Editing a nanobody against a HicB family antitoxin

The target is a type II toxin-antitoxin system HicB family antitoxin from an Anaerolineae bacterium.

Target sequence: MNNNPQHDLAYYLTLPYTIEVIADEDGGWFVHIPLLEGCMSQGDTWEEVLEMINDAKEGWLWVALKYGHIIPEPSVIEMQALQVE

Starting nanobody, numbered sequentially along the chain: EVQLQASGGGFVQPGGSLRLSCAASGSTFSKYSIGWFRQAPGKEREFVSAILRPSSSISYYADSVKGRFTISRDNSKNTVYLQMNSLRAEDTATYYCAPLSKGLYADDYDYWGQGTQVTVSS

The two are predicted to dock like this:
Amino acid sequence: MNNNPQHDLAYYLTLPYTIEVIADEDGGWFVHIPLLEGCMSQGDTWEEVLEMINDAKEGWLWVALKYGHIIPEPSVIEMQALQVE
Amino acid sequence: EVQLQASGGGFVQPGGSLRLSCAASGSTFSKYSIGWFRQAPGKEREFVSAILRPSSSISYYADSVKGRFTISRDNSKNTVYLQMNSLRAEDTATYYCAPLSKGLYADDYDYWGQGTQVTVSS
Repeated sequence: MNNNPQHDLAYYLTLPYTIEVIADEDGGWFVHIPLLEGCMSQGDTWEEVLEMINDAKEGWLWVALKYGHIIPEPSVIEMQALQVE
Repeated sequence: EVQLQASGGGFVQPGGSLRLSCAASGSTFSKYSIGWFRQAPGKEREFVSAILRPSSSISYYADSVKGRFTISRDNSKNTVYLQMNSLRAEDTATYYCAPLSKGLYADDYDYWGQGTQVTVSS
């Protein structure tokens, strides 16, 4: 278990998490956030699924903060890699 | 509407295998992507694996189960399976399946049904 008590929900909601989008042959969309394990949704229209994945992201982060889980952050590794080179 | 029933749990020794089933009733099983979740005593529910509806043929796994668990789908039987190999004590939990068209982190535990118990103990 890893805690980061200096960060709140608002902080994580500002981070640029990638959303992976897969169009369904039968119409509609599946979306997920690869860094947030299990944060995913499926809907019939883009507008619906975008709203649902944003709600799922907020819920995922809220649960992780409540229970002290590790929350992965985007882009930190890329900044560190640039400094090494 | 789709109604899902998880089954196939049991007691197994570490290193053993078990196959869970998620059977659907209703006429629209093929429209749903299906996820497996689990909850151990004293812990919150966590994601295990998901399989998208047949047109996509894509599966996802939590890092903790990658390489050990395999999700599959048989639309002729309206069933999703979770093959669990190389089981460990930390896999002990109640396992639930649910459609992905709803929020994955809904707090209403009664909505998920009873699930199926997997106990890994030497």

All structures and binding outcomes here came from prediction rather than measurement.

In the first step, the L52R variant was predicted to associate with the target more readily than the starting design. In the binder's CDR2, Leu52 had rested against the target's Phe30. Arginine kept that contact, reached Ile22 and formed a salt bridge with Asp24, although the binder's Ser55 lost its hydrogen bond to that aspartate. A long side chain with a charged tip probably suited a hydrophobic patch bordered by an acid. L52R was carried forward.

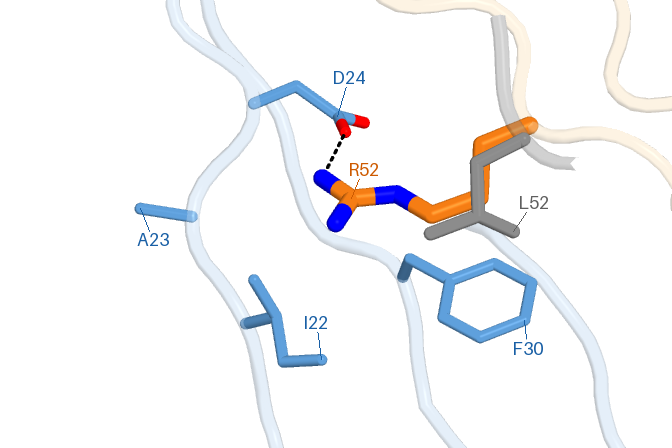
L52R with target Ile22, Ala23, Asp24 and Phe30, showing the old side chain in gray, the new one in orange and target residues in blue. Dashes in these pictures mark polar contacts in a single prediction; the text follows the consensus of the predictions, so the two can differ.

With S57G, the binder was predicted to hold the target more tightly than the running best. Neither serine nor glycine at this CDR2 position made lasting contact with the target, so the contacts did not explain the gain. The edit was kept.

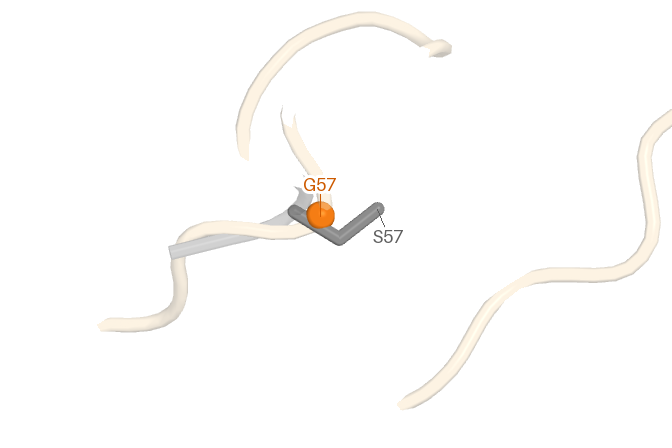
S57G, with no target residue close enough to draw.

The computed effect of Y32F/S33A/R53L/L100D on binding was strongly negative, and the variant could not be placed reliably on the target. The edits removed the Ser33 hydroxyl in CDR1 that bonded to target Gln42, and the Arg53 charge in CDR2 that paired with target Asp24 and Asp44. They also put an acid where CDR3's Leu100 had met target Met40, while Tyr32 had only grazed Gln42. No single edit could be blamed, and all were discarded.

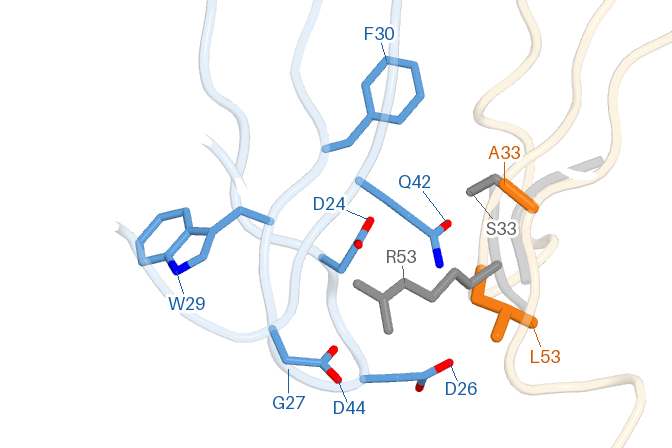
R53L and S33A laid onto the earlier design's pose, near target Asp24, Phe30, Gln42 and Asp44.

For the K102S variant, predicted binding was on par with the running best. Lys102 in CDR3 had brushed the target's Met52, and serine sat against it more closely. The lysine's charge apparently contributed little, and the running best stayed unchanged.

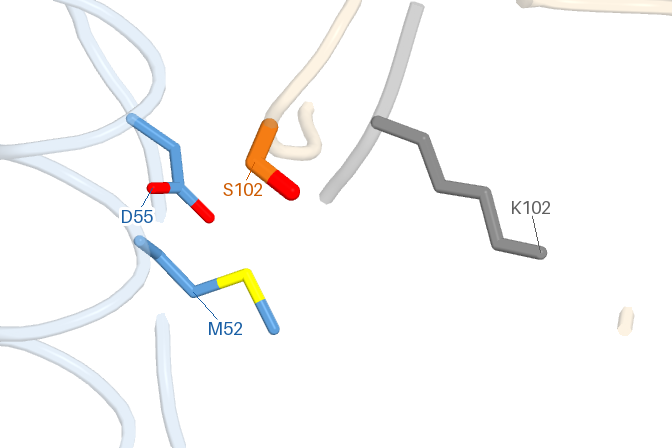
K102S with target Met52 and Asp55.

L100N brought a large decrease in predicted binding, with no dependable placement on the target. Asparagine is close to leucine in size but polar, so the binder probably needed a nonpolar side chain against target Met40. Leu100 was retained.

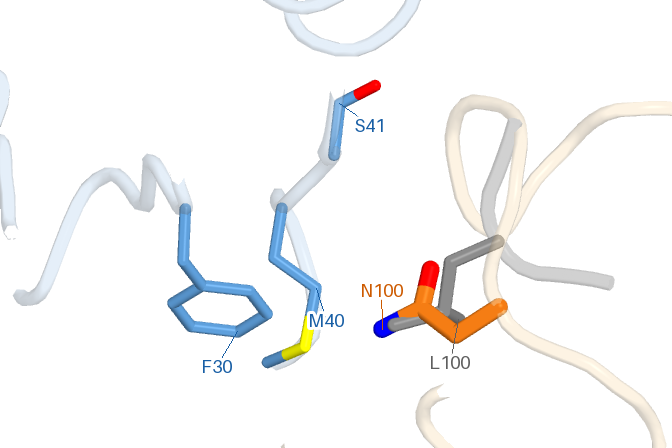
L100N with target Phe30, Met40 and Ser41.

R53Y was predicted to make the binder far less potent at binding. Arg53 had formed salt bridges with target Asp24 and Asp44, lain against Gln42 and hydrogen-bonded to the Gly43 backbone. Tyrosine instead touched and hydrogen-bonded to Asp26, while the binder's Ser33 gained contact with target Phe30. These seemed poor substitutes for a positive charge between acids, and the edit was dropped.

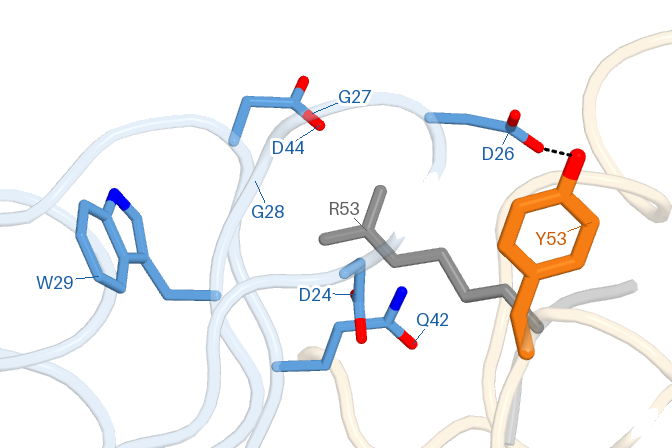
R53Y with target Asp24, Asp26, Gln42 and Asp44.

The R52M variant was modelled as associating far less readily than the running best. Methionine kept the contact with target Phe30 but lost Ile22, the Asp24 salt bridge and a hydrogen bond to the Ala23 backbone. The binder's Arg53 also lost its bond to target Gly43. A long, flexible chain without arginine's charged tip appeared insufficient, so Arg52 stayed.

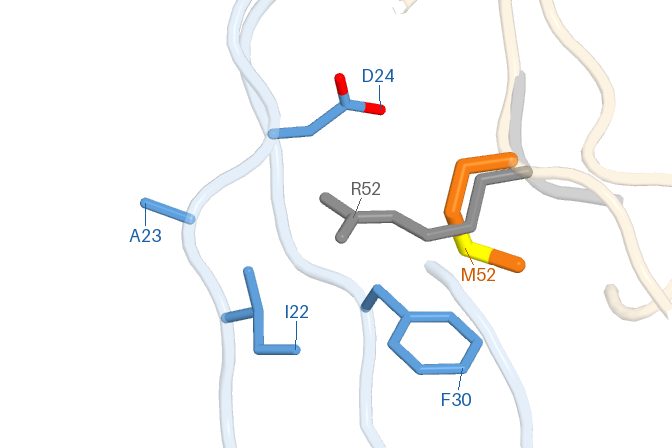
R52M with target Ile22, Ala23, Asp24 and Phe30.

With S55Y, the binder was expected to hold the target more loosely. Ser55 in CDR2 had only skimmed the target's Glu25 and Asp26, whereas tyrosine pressed against both. The added contact brought no benefit, perhaps because the ring shielded these acids from water without balancing their charge. Serine was retained.

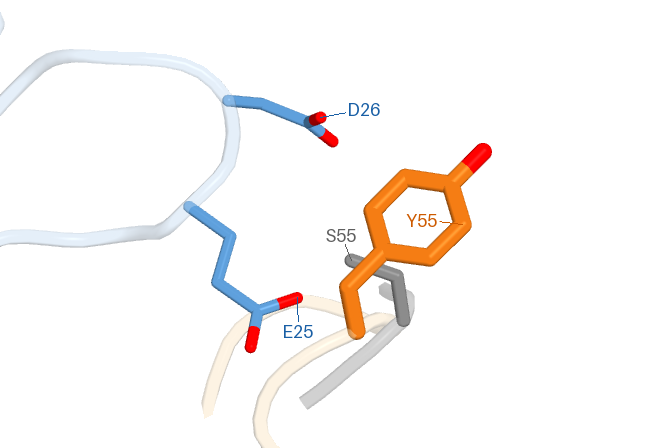
S55Y with target Glu25 and Asp26.

The predicted effect of P54S/I58D/K102S/D110R on binding was positive. In CDR2, Pro54 had grazed target Asp26, while Ser54 lay lightly against Asp24 and Glu25. Positions 58, 102 and 110 made no sustained target contact in the variant. The binder's Ser55 gained a hydrogen bond to target Glu25, and its framework Glu44 lost contact with target Val63. K102S had been neutral alone, but the gain could not be assigned to any one edit. All four were carried forward.

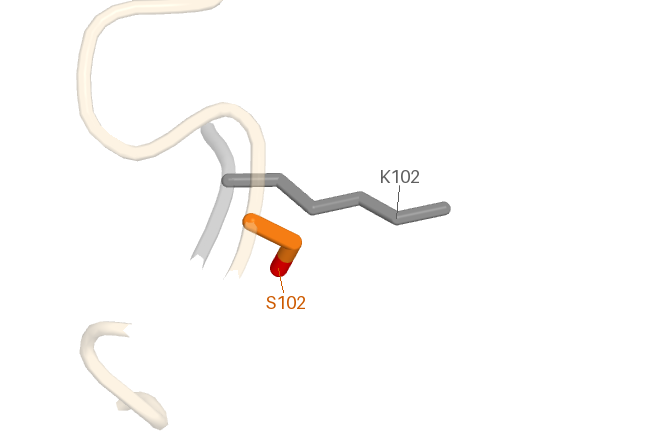
K102S, with no target residue close enough to draw.

For the S101T variant, computed binding was stronger than that of the running best. Ser101 in CDR3 had leaned on target Gln42, whereas threonine just reached Ser41, and the binder's Glu44 regained target Val63. The branched side chain may have steadied the loop, though the contacts offered no clear explanation. S101T was kept.

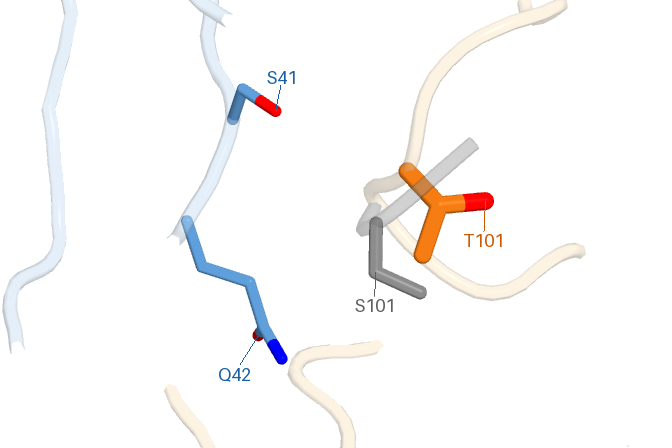
S101T with target Ser41 and Gln42.

S33T produced a decrease in predicted binding. Threonine preserved serine's backbone and side-chain hydrogen bonds to target Gln42, and the binder's Ala62 gained contact with target Glu37. The contacts therefore did not account for the decline, although the extra methyl group may have fitted poorly. Ser33 stayed.

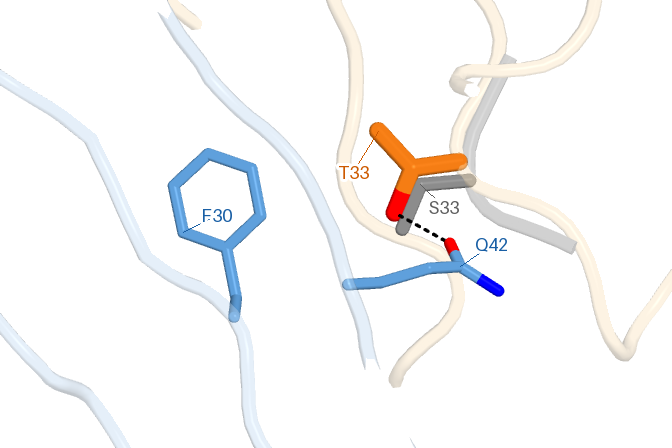
S33T with target Phe30 and Gln42.

S56P was predicted to leave the binder about equally potent at binding. Ser56 in CDR2 had brushed target Glu25. Proline made no lasting contact, and the neighboring Ser55 lost its hydrogen bond to Glu25, which suggested that this bond was dispensable. The edit was not adopted.

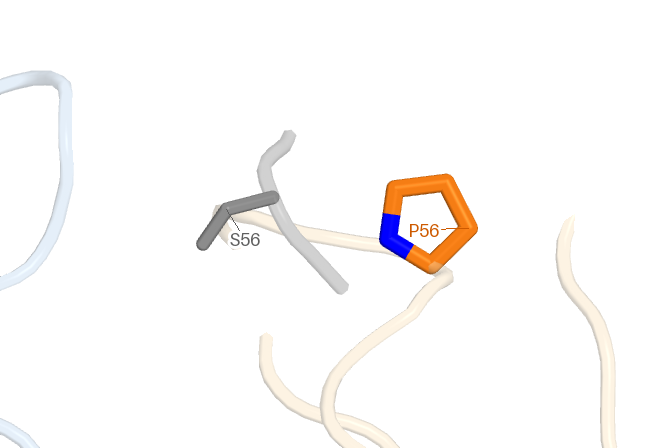
S56P with the old binder laid onto the new pose and no target residue close enough to draw.

The R53G/S54R/S55H/L100A variant was predicted to associate far less readily than the running best. Gly53 gave up arginine's salt bridges, but Arg54 took over the pairing with target Asp24 and Asp44. His55 lay against target Glu25 and Asp26 without serine's hydrogen bonds, and Ala100 still reached target Met40. The binder's Arg52 also lost its bond to target Ala23. Recreating the salt bridges from next door was not enough in this combination, though the cost of each edit remained unknown. None was kept.

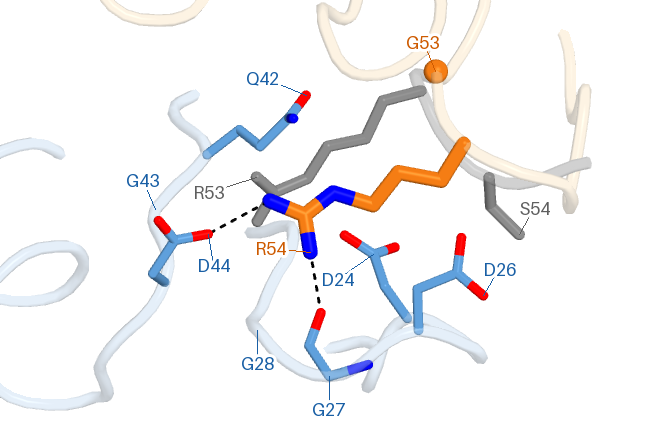
S54R and R53G with target Asp24, Asp26, Gly27, Gln42 and Asp44.

With R53N, the binder was computed to hold the target much more loosely. The short, neutral asparagine made only glancing contact with target Asp24 and Gln42, losing the salt bridges and the bond to Gly43. The binder's Ser54 also slipped away from Asp24. Together with the tyrosine result, this suggested that polarity could not replace arginine's charge and reach. Arg53 was retained.

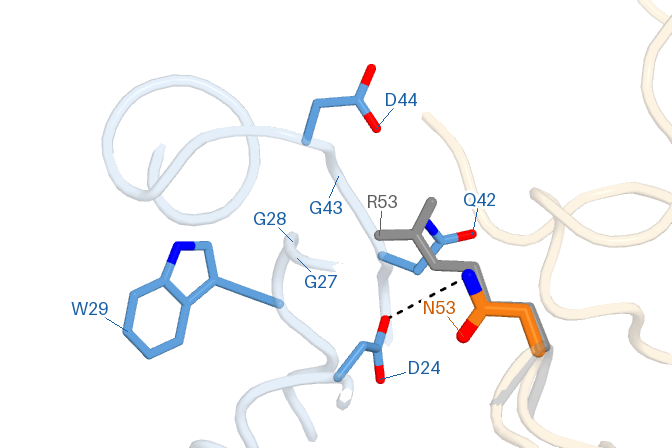
R53N with target Asp24, Gln42, Gly43 and Asp44.

The modelled effect of R52S/S56K/L100F/S102I on binding was strongly negative. Ser52 only grazed target Phe30 and lost arginine's contacts with Ile22, Ala23 and Asp24. Lys56 lay against target Glu25, Phe100 kept the Met40 contact, and Ile102 had no stable partner. Losing Arg52 was a plausible cause given R52M, but this step did not isolate it. The set was discarded.

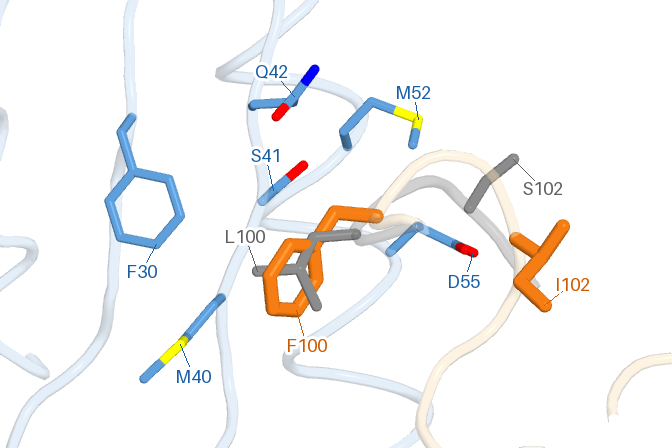
L100F and S102I with target Phe30, Met40, Met52 and Asp55.

For S102I alone, predicted binding matched that of the running best. Isoleucine settled against the target's helical Met52 and Asp55, which serine had only skimmed. With lysine, serine and isoleucine faring alike, this position appeared tolerant. Ser102 stayed.

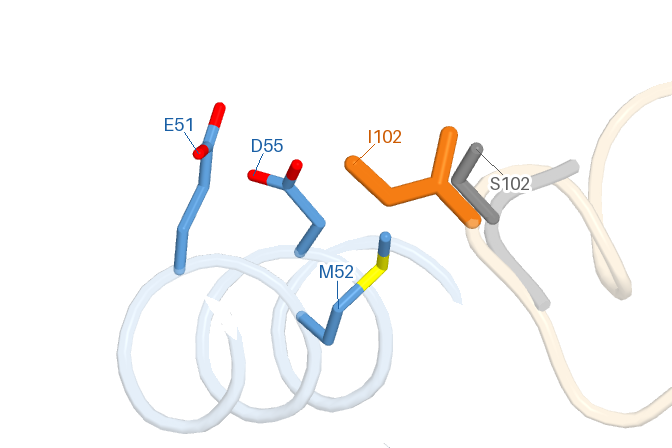
S102I with target Glu51, Met52 and Asp55.

R52Y caused a large decrease in computed binding. Tyrosine covered target Ile22 and Phe30, as arginine had, but lacked the Asp24 salt bridge and the Ala23 backbone bond. Since the hydrophobic contacts survived, the result pointed to arginine's charged, hydrogen-bonding tip as the important feature. The edit was dropped.

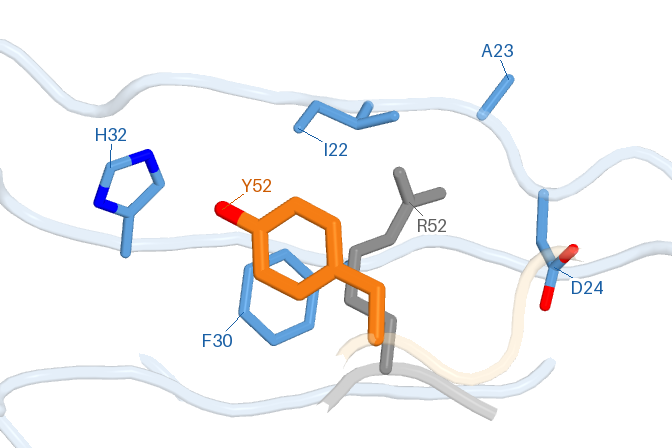
R52Y with target Ile22, Ala23, Asp24 and Phe30.

Y105T was predicted to make the binder less potent at binding. Tyr105 in CDR3 had lain across Gly59, Trp60 and Val63 on a target helix. Threonine held none of these contacts, and the binder's Glu44 also lost Val63. A broad ring probably suited the flat surface beside the glycine, so Tyr105 was retained.

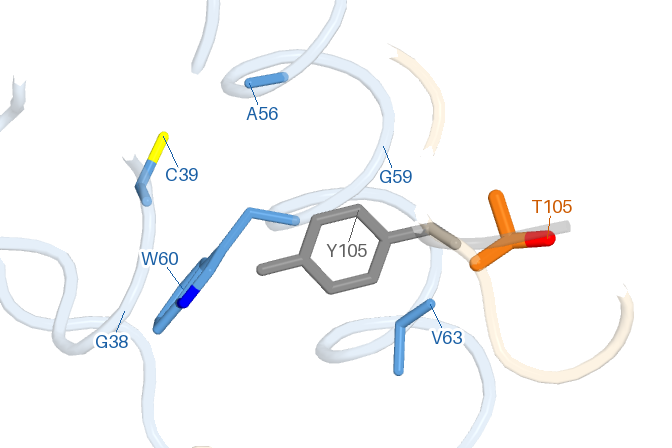
Y105T with target Gly59, Trp60 and Val63.

The best design overall carried L52R/P54S/S57G/I58D/S101T/K102S/D110R. It was predicted to bind far better than the starting nanobody, with moderate confidence in the modelled interface.

Final sequence: EVQLQASGGGFVQPGGSLRLSCAASGSTFSKYSIGWFRQAPGKEREFVSAIRRSSSGDSYYADSVKGRFTISRDNSKNTVYLQMNSLRAEDTATYYCAPLTSGLYADDYRYWGQGTQVTVSS

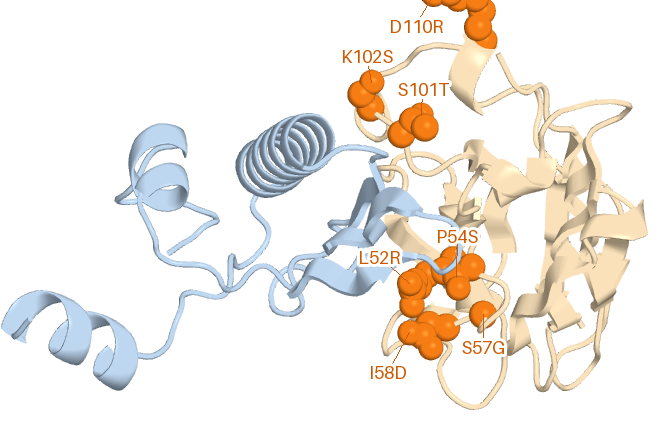
The final complex, with the target in pale blue, the binder in pale orange and side chains that differ from the start as orange spheres.

Against this target, the predictions favored arginines at binder positions 52 and 53 above all. Arg52 spanned target Ile22 and Phe30 and paired with Asp24, while Arg53 engaged target Asp24 and Asp44. They also favored nonpolar leucine at 100 against target Met40, aromatic tyrosine at 105 against the Trp60 helix, and a small serine at 33 bonded to target Gln42. The binder's framework Glu44, Phe47 and Tyr60 contacted target His69, Met40 and His32 respectively, but were never varied.

The predictions argued against neutral replacements for either arginine, a polar residue at 100, a small one at 105, threonine at 33 and tyrosine at 55. Positions 56 and 102 tolerated change. Glycine at 57 and threonine at 101 were favored despite little or no direct contact, whereas extra contact alone was no assurance of better predicted binding.